# Mutating a minibinder against Komagataella BA75_00955T0

The target, BA75_00955T0 from Komagataella or possibly one domain of it, has the sequence: MSKRSNDVEDPPLKRKKVEKSSSYTLYVKNINDKLKPHQLEQQLYYLFSVYGDVVAINCPPKMRGQAFISLSDSNDTIVARNKLQNRVIFGKKLIIEFAKNNSKKIEDSF

The starting design, a 65-residue minibinder, has the sequence: MIRRYRRRRDRGRENIELIRGFLDFRDEIIEELRRQGASEEEIEETRRFFEELLDAMIDKFVRQQ

A model of the two together, with the target as the first chain:
């Protein structure tokens, strides 16, 4: 069974609940796309499962070599990005960004 | 395409299955690299990367005990 006592660690240090939608989603680019889409998803799942519980993987068909990977804890996204950035997979370096800039909803700021 | 994953509740069984699937995936990827003509250096680097990943995965599972 999972432990619940860890929920003390939470996003709402609230005072800062940083408005930048600090993200549990990583935007991963430069993924070798020679594998079939299902294999790419499996590759990403195993790779990121080392760093946290993977909640979702989005591989948009029109964004080849790119994926969005959501973990259950935003601290895990930080560790994953630091450990995996520029790692060479299939001859191509992974480029990883925090997705708050790329998946942020349309704000009222227009 | 979005794939969603459930939080795991039966950790022991799921960890074993995850490791088995990872090892099968590793073998598939190494075979694919050879089929694509990857150099021995690329293959060895990839094996070493999978070894690091496996060690980290096992370490994580042990810490969750």
């Amino acid at each position: 069974m999972s432990k619940r006592s860890n929920d003390v660690e939470d996003p709402p240090l609230k005072r800062k609940k940083v408005e930048k939608s600090s993200s549990y989603t990583l935007y991963v680019k430069n993924i070798n796309d020679k594998l079939k889409p299902h294999q790419l998803e499996q590759q990403l799942y195993y790779l990121f499962s080392v760093y946290g519980d993977v909640v979702a993987i989005n591989c948009p068909p029109k964004m080849r070599g790119q994926a969005f990977i959501s973990l259950s804890d935003s601290n895990d996204t930080i560790v994953a990005r630091n450990k995996l950035q520029n790692r060479v997979i299939f001859g191509k370096k992974l480029i990883i960004e925090f997705a708050k800039n790329n998946s942020k909803k349309i704000e009222d700021s227009f | 395409m979005i794939r969603r994953y459930r939080r795991r509740r039966d950790r022991g069984r799921e960890n074993i299955e995850l490791i088995r699937g990872f090892l099968d995936f590793r073998d598939e990827i190494i075979e694919e690299l050879r089929r694509q003509g990857a150099s021995e250096e690329e293959i060895e680097e990839t094996r070493r990367f999978f070894e690091e990943l496996l060690d980290a995965m096992i370490d994580k599972f042990v810490r969750q005990q």

The site has three parts. The target's strand from Val55 to Cys59 pairs with the binder's opening strand. A target helix bearing Gln43, Tyr45, Tyr46, Leu47 and Val50 faces the binder's two helices, with Asp53 just beyond it. Nearby, a target loop presents Arg87, Ile89 and Phe90.

All structures and outcomes here are computed by a structural model, so they are plausible but untested. Each step mutates the current lead, the best design so far, and is judged against it.

## Step 1: Positions 22, 25 and 49

With asparagine in place of Phe22, tyrosine in place of Phe25 and lysine in place of Phe49, the binder is predicted to bind far less tightly. In the starting design, the first two phenylalanines lie against target Tyr46, and the third, on the second helix, meets target Leu47, Arg87 and Ile89. The variant cannot be placed reliably on the target. Making three greasy side chains more polar probably undermines the interface, though their separate shares are unknown.

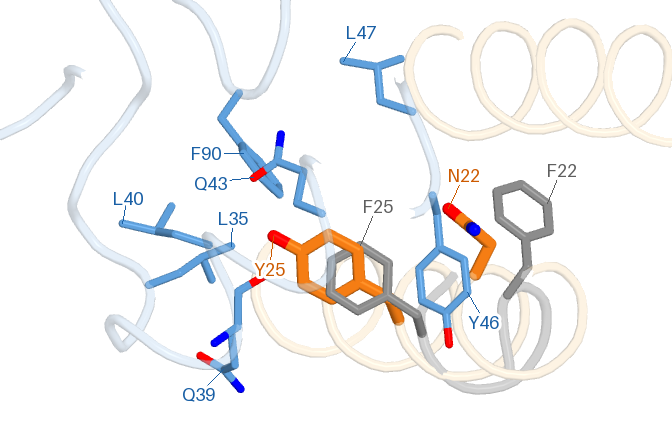
Tyr25 and Asn22 are overlaid on the earlier pose near target Gln43, Tyr46 and Leu47, with old side chains gray, new ones orange and target residues blue. Only one of the repeated predictions is pictured each time, with dashes for its possible hydrogen bonds; only those that persist from model to model count as bonds in the text.

## Step 2: Positions 2, 7 and 33

Proline in place of Ile2, isoleucine in place of Arg7 and methionine in place of Leu33 are together unfavorable for predicted binding. Ile2 rests on target Asn58, the loop residue Arg7 grazes target Asp53 and Ser72, and Leu33 meets target Phe90. No dependable pose emerges, and no single mutation can be blamed. The starting design remains the current lead.

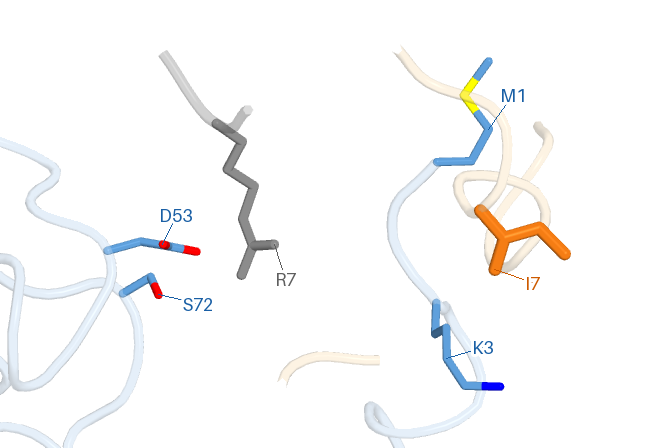
Isoleucine in place of Arg7 is overlaid on the earlier pose, with target Asp53 and Ser72.

## Step 3: Position 25

For methionine in place of Phe25, computed affinity is much higher. On the binder's first helix, the old ring contacts target Gln42, Gln43 and Tyr46, while methionine trades Gln42 for Leu47. A flexible, nonpolar chain may fit this surface better than a rigid ring.

Other binder residues adjust. Phe22 gains target Val50, Ile29 gains target Ile89, and Glu28 moves its hydrogen bond from target Gln39 to Gln43. Leu33 loses target Phe90, and Lys60 loses its bond to the target Ser49 backbone. This variant becomes the current lead.

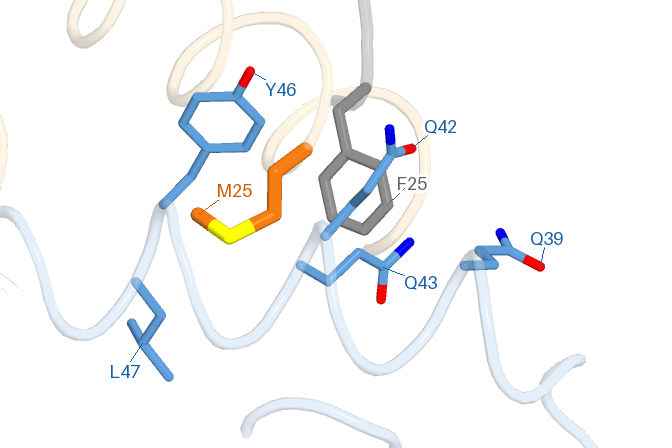
Methionine in place of Phe25 is shown with target Gln42, Gln43, Tyr46 and Leu47.

## Step 4: Position 2

Proline in place of Ile2 leaves predicted binding about as tight. The contact with target Asn58 disappears, as do hydrogen bonds from the binder's Met1 to target Cys59 and from its Tyr5 to target Glu41. Proline usually suits strands poorly, but this tip seems to contribute little. Ile2 stays.

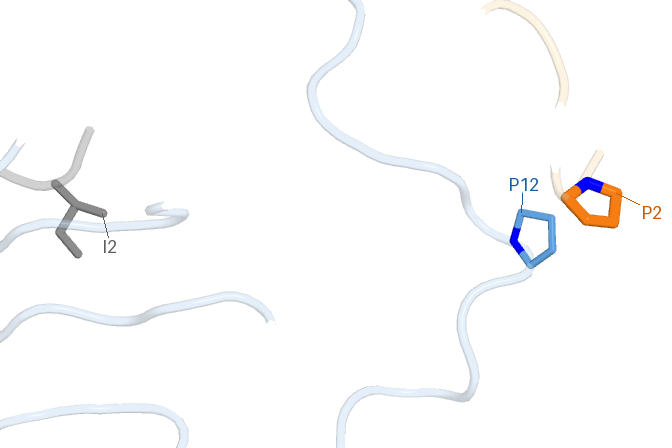
Proline in place of Ile2 is shown near target Pro12, with the old binder overlaid on the new pose.

## Step 5: Position 49

With lysine in place of Phe49, modelled binding is far worse. In the current lead, the ring nestles against target Leu84, Arg87 and Ile89, whereas the variant finds no reliable placement. Lysine likely both weakens the hydrophobic contact and brings positive charge toward target Arg87 and Lys83. This mutation alone could account for the loss in step 1.

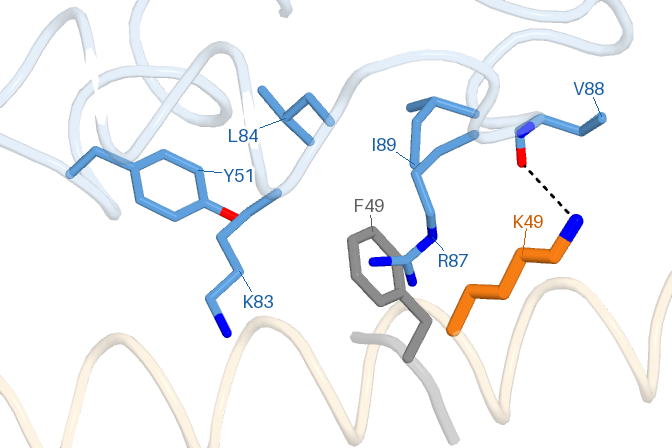
Lysine in place of Phe49 is shown with target Lys83, Leu84, Arg87 and Ile89.

## Step 6: Position 49

Predicted engagement of the target wanes with aspartate in place of Phe49. The short acid only brushes target Arg87 and Val88. The binder's Glu52 gains a salt bridge to target Arg87, while its Arg7 loses one to target Asp53. The loss is milder than with lysine, perhaps because an acid suits the basic surroundings, but neither charge replaces the ring's packing. Phe49 stays.

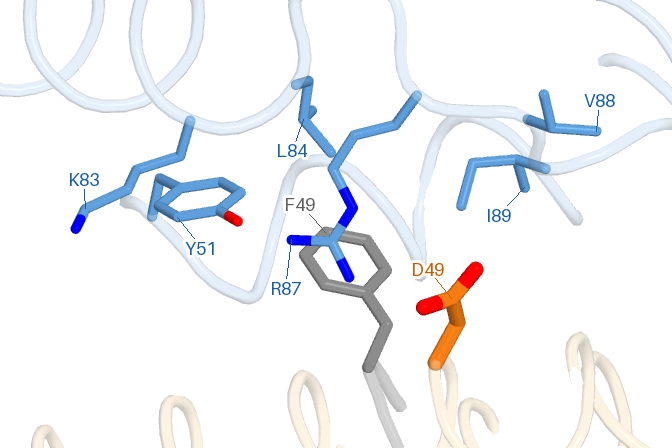
Aspartate in place of Phe49 is shown with target Leu84, Arg87, Val88 and Ile89.

## Step 7: Position 5

With glutamate in place of Tyr5, the binder is expected to hold the target much less tightly. This strand tyrosine lies against target Tyr45 and Val54 through Ile57, hydrogen-bonds to target Glu41, and pairs its backbone with target Val55. Glutamate keeps no lasting contact. The pose shifts, and the binder's first three residues lose their hold on the target strand. Tyr5 thus appears to anchor the pairing, which an acid facing target Glu41 would do poorly.

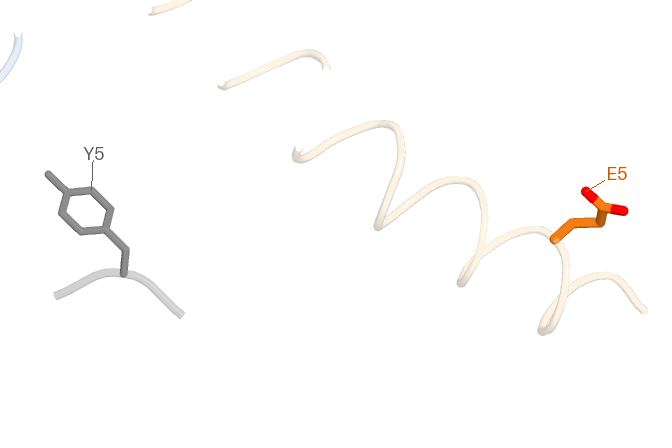
Glutamate in place of Tyr5 is shown with the old binder overlaid on the new pose and no target residue close enough to draw.

## Step 8: Position 21

Lysine in place of Gly21 is strongly unfavorable for computed binding. The glycine, on the first helix, only skims target Tyr46, yet the variant has no trustworthy pose. The likely explanation is space: having no side chain, glycine lets the helix approach the target's ring, and a long lysine would crowd it.

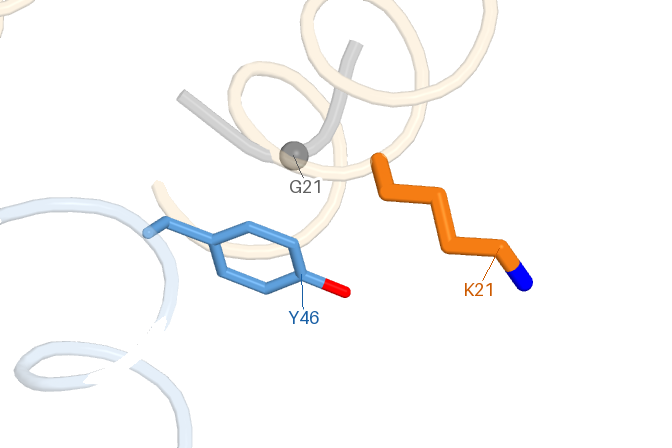
Lysine in place of Gly21 is shown beside target Tyr46.

## Step 9: Position 53

For isoleucine in place of the binder's Leu53, predicted affinity is much lower. Both side chains meet target Val50 from the second helix, and the binder's Phe50 even gains target Ile89, so the contacts do not explain the loss. Isoleucine branches closer to the backbone and may fit the helix less well. Leu53 stays.

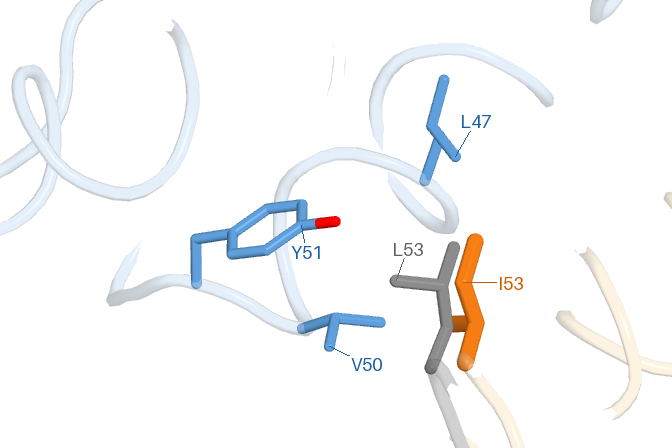
Isoleucine in place of Leu53 is shown with target Leu47, Val50 and Tyr51.

## Step 10: Position 17

Glutamine in place of Glu17 probably leaves predicted binding just as tight. Either residue makes only glancing contact with target Tyr46 from the first helix, so the charge seems unimportant here. The current lead is unchanged.

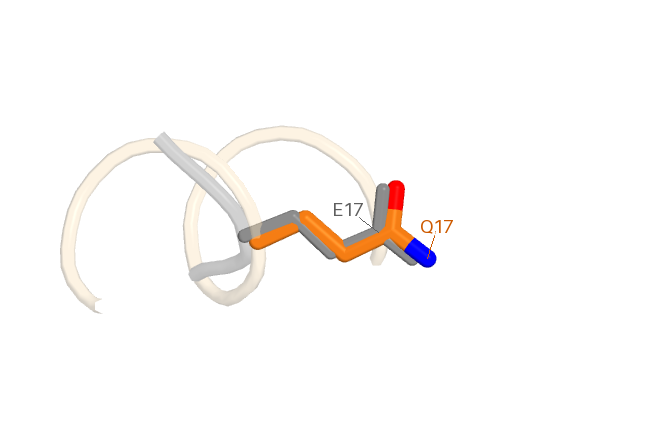
Glutamine in place of Glu17 is shown with no target residue close enough to draw.

## Step 11: Position 14

With histidine in place of Glu14, modelled binding is far better. The glutamate, early in the first helix, sits near the like charge of target Asp53. Histidine is mostly uncharged and only lightly touches target Tyr45, so the gain probably comes from relieving repulsion. This variant becomes the current lead.

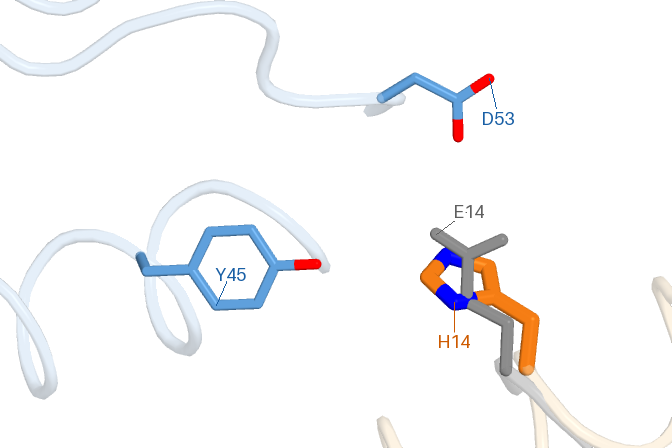
Histidine in place of Glu14 is shown with target Tyr45 and Asp53.

## Step 12: Positions 4, 8 and 60

Predicted engagement intensifies with isoleucine in place of Arg4, proline in place of Arg8 and arginine in place of Lys60. Position 4 grazes target Val55 and Ala56 before and after, and neither loop residue at position 8 holds a steady contact.

The clearest change is on the second helix. Lys60 hydrogen-bonds to the target Val50 backbone, whereas arginine bonds to both Ser49 and Val50 and lies against target Tyr51 and Gly52. Its broad guanidinium group suits the exposed carbonyls at a helix end, though its share of the gain is not isolated. All three mutations enter the current lead.

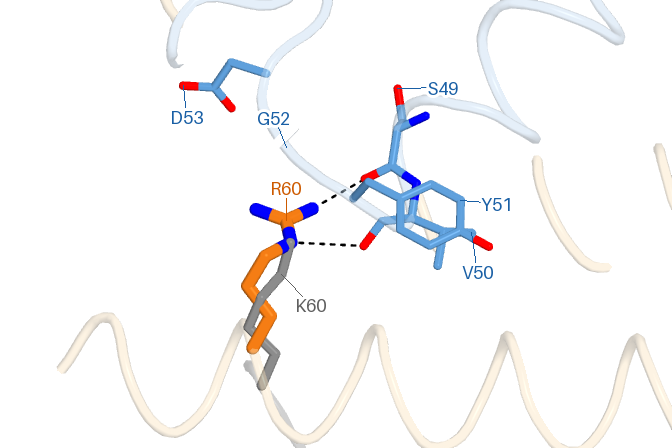
Arginine in place of Lys60 is shown with target Ser49 through Asp53.

## Step 13: Position 2

With proline in place of Ile2, the updated lead is predicted to bind about as tightly. This time proline keeps the contact with target Asn58, although the binder's Met1 again loses its backbone bond to target Cys59. The strand tip still seems tolerant, and Ile2 stays.

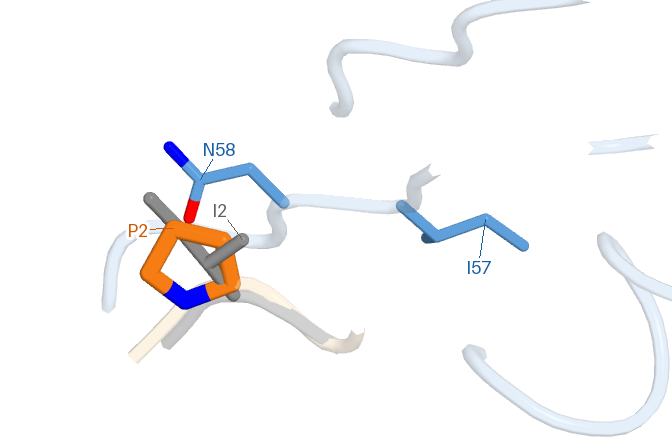
Proline in place of Ile2 is shown with target Ile57 and Asn58.

## Step 14: Position 49

Leucine in place of Phe49 is roughly neutral for computed binding. It keeps target Arg87 and Ile89 but loses Leu84, while the binder's Glu52 gains a salt bridge to target Arg87. Taken with steps 5 and 6, this suggests a need for hydrophobic bulk, aromatic or not. Phe49 is retained.

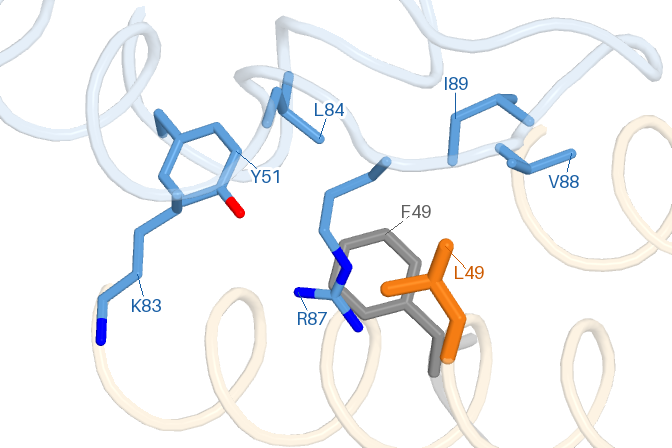
Leucine in place of Phe49 is shown with target Leu84, Arg87 and Ile89.

## Step 15: Position 30

For leucine in place of Ile30, predicted affinity is steady. Neither side chain on this part of the first helix keeps contact with the target. The mutation is not carried forward.

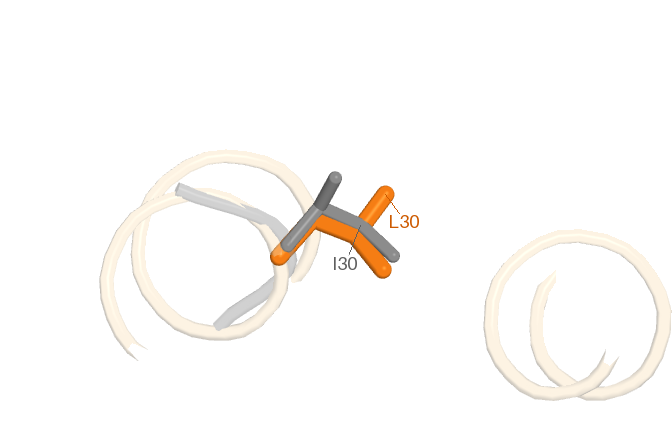
Leucine in place of Ile30 is shown with no target residue close enough to draw.

## Step 16: Position 3

Isoleucine in place of Arg3 leaves the binder about as tight in the model. Both residues lie against target Glu41 and pair their backbone with target Ile57. The backbone bond, which isoleucine makes equally well, may matter more than the charge. Arg3 stays.

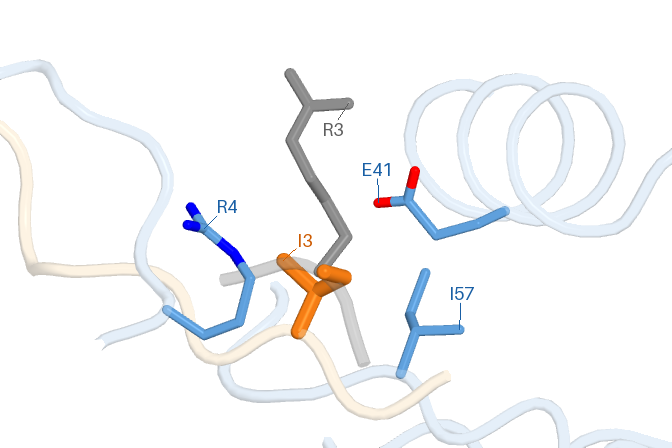
Isoleucine in place of Arg3 is shown with target Arg4, Glu41 and Ile57.

## Step 17: Positions 1, 24 and 49

With proline in place of Met1, arginine in place of Asp24 and leucine in place of Phe49, predicted binding is essentially unaffected. Proline preserves the backbone bond to target Cys59. Arginine just reaches target Tyr46 from the first helix, where aspartate has no steady contact. Leucine behaves as in step 14, and the binder's Leu53 gains target Tyr51. None of the three is kept.

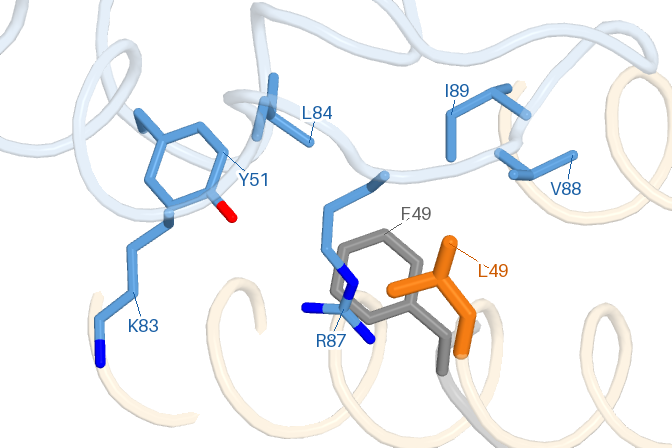
Leucine in place of Phe49 is shown with target Tyr51, Leu84, Arg87 and Ile89.

## Step 18: Position 56

Expected engagement persists almost unchanged with aspartate in place of the binder's Ala56. Alanine, on the second helix, grazes target Val50. Aspartate forms a salt bridge with target Lys83, which the binder's Phe49, Glu52 and Leu53 now contact too. The cost of stripping water from these charges may cancel the benefit. Ala56 stays.

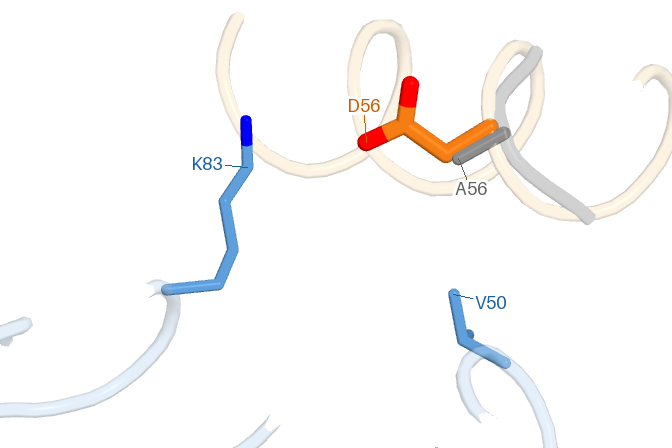
Aspartate in place of Ala56 is shown with target Val50 and Lys83.

## The resulting design

The best design is the lead from step 12: MIRIYRRPRDRGRHNIELIRGFLDMRDEIIEELRRQGASEEEIEETRRFFEELLDAMIDRFVRQQ

It carries five mutations, giving Ile4, Pro8, His14, Met25 and Arg60. Its modelled interface is confident, and its predicted binding is far better than that of the starting design.

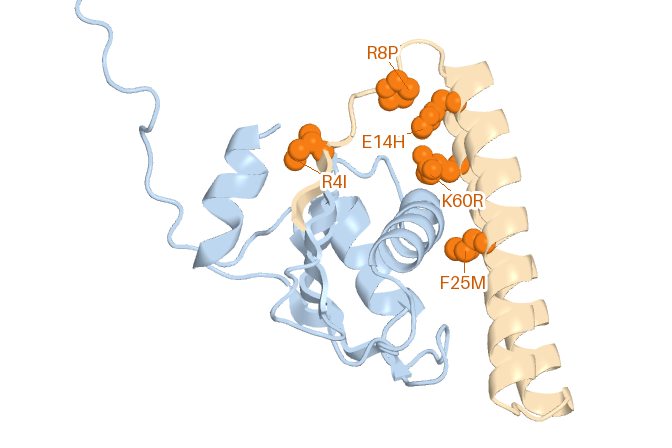
The final complex has the target in pale blue, the binder in pale orange and the mutated side chains as orange spheres.

## What this target wants

The predictions favor a binder strand paired with target Val55 to Cys59 and anchored by tyrosine at position 5. Positions 1 to 3 tolerate substitution.

Against the target helix, they favor a hydrophobic face made of the binder's Leu18, Phe22, Met25, Ile29, Leu53 and Met57, with methionine preferred to phenylalanine at 25. Position 49 needs a nonpolar side chain, phenylalanine or leucine, against target Arg87 and Ile89. Near target Asp53, where the binder's Arg11 forms a salt bridge, histidine at 14 is preferred to glutamate. Arginine at 60 appears to suit the target backbone at Ser49 and Val50, although it is tested only in combination.

The predictions argue against acids at binder positions 5 and 14, either charge at 49, a long side chain such as lysine at 21, and isoleucine at 53. Extra salt bridges to target Lys83 or Arg87 bring no clear predicted gain.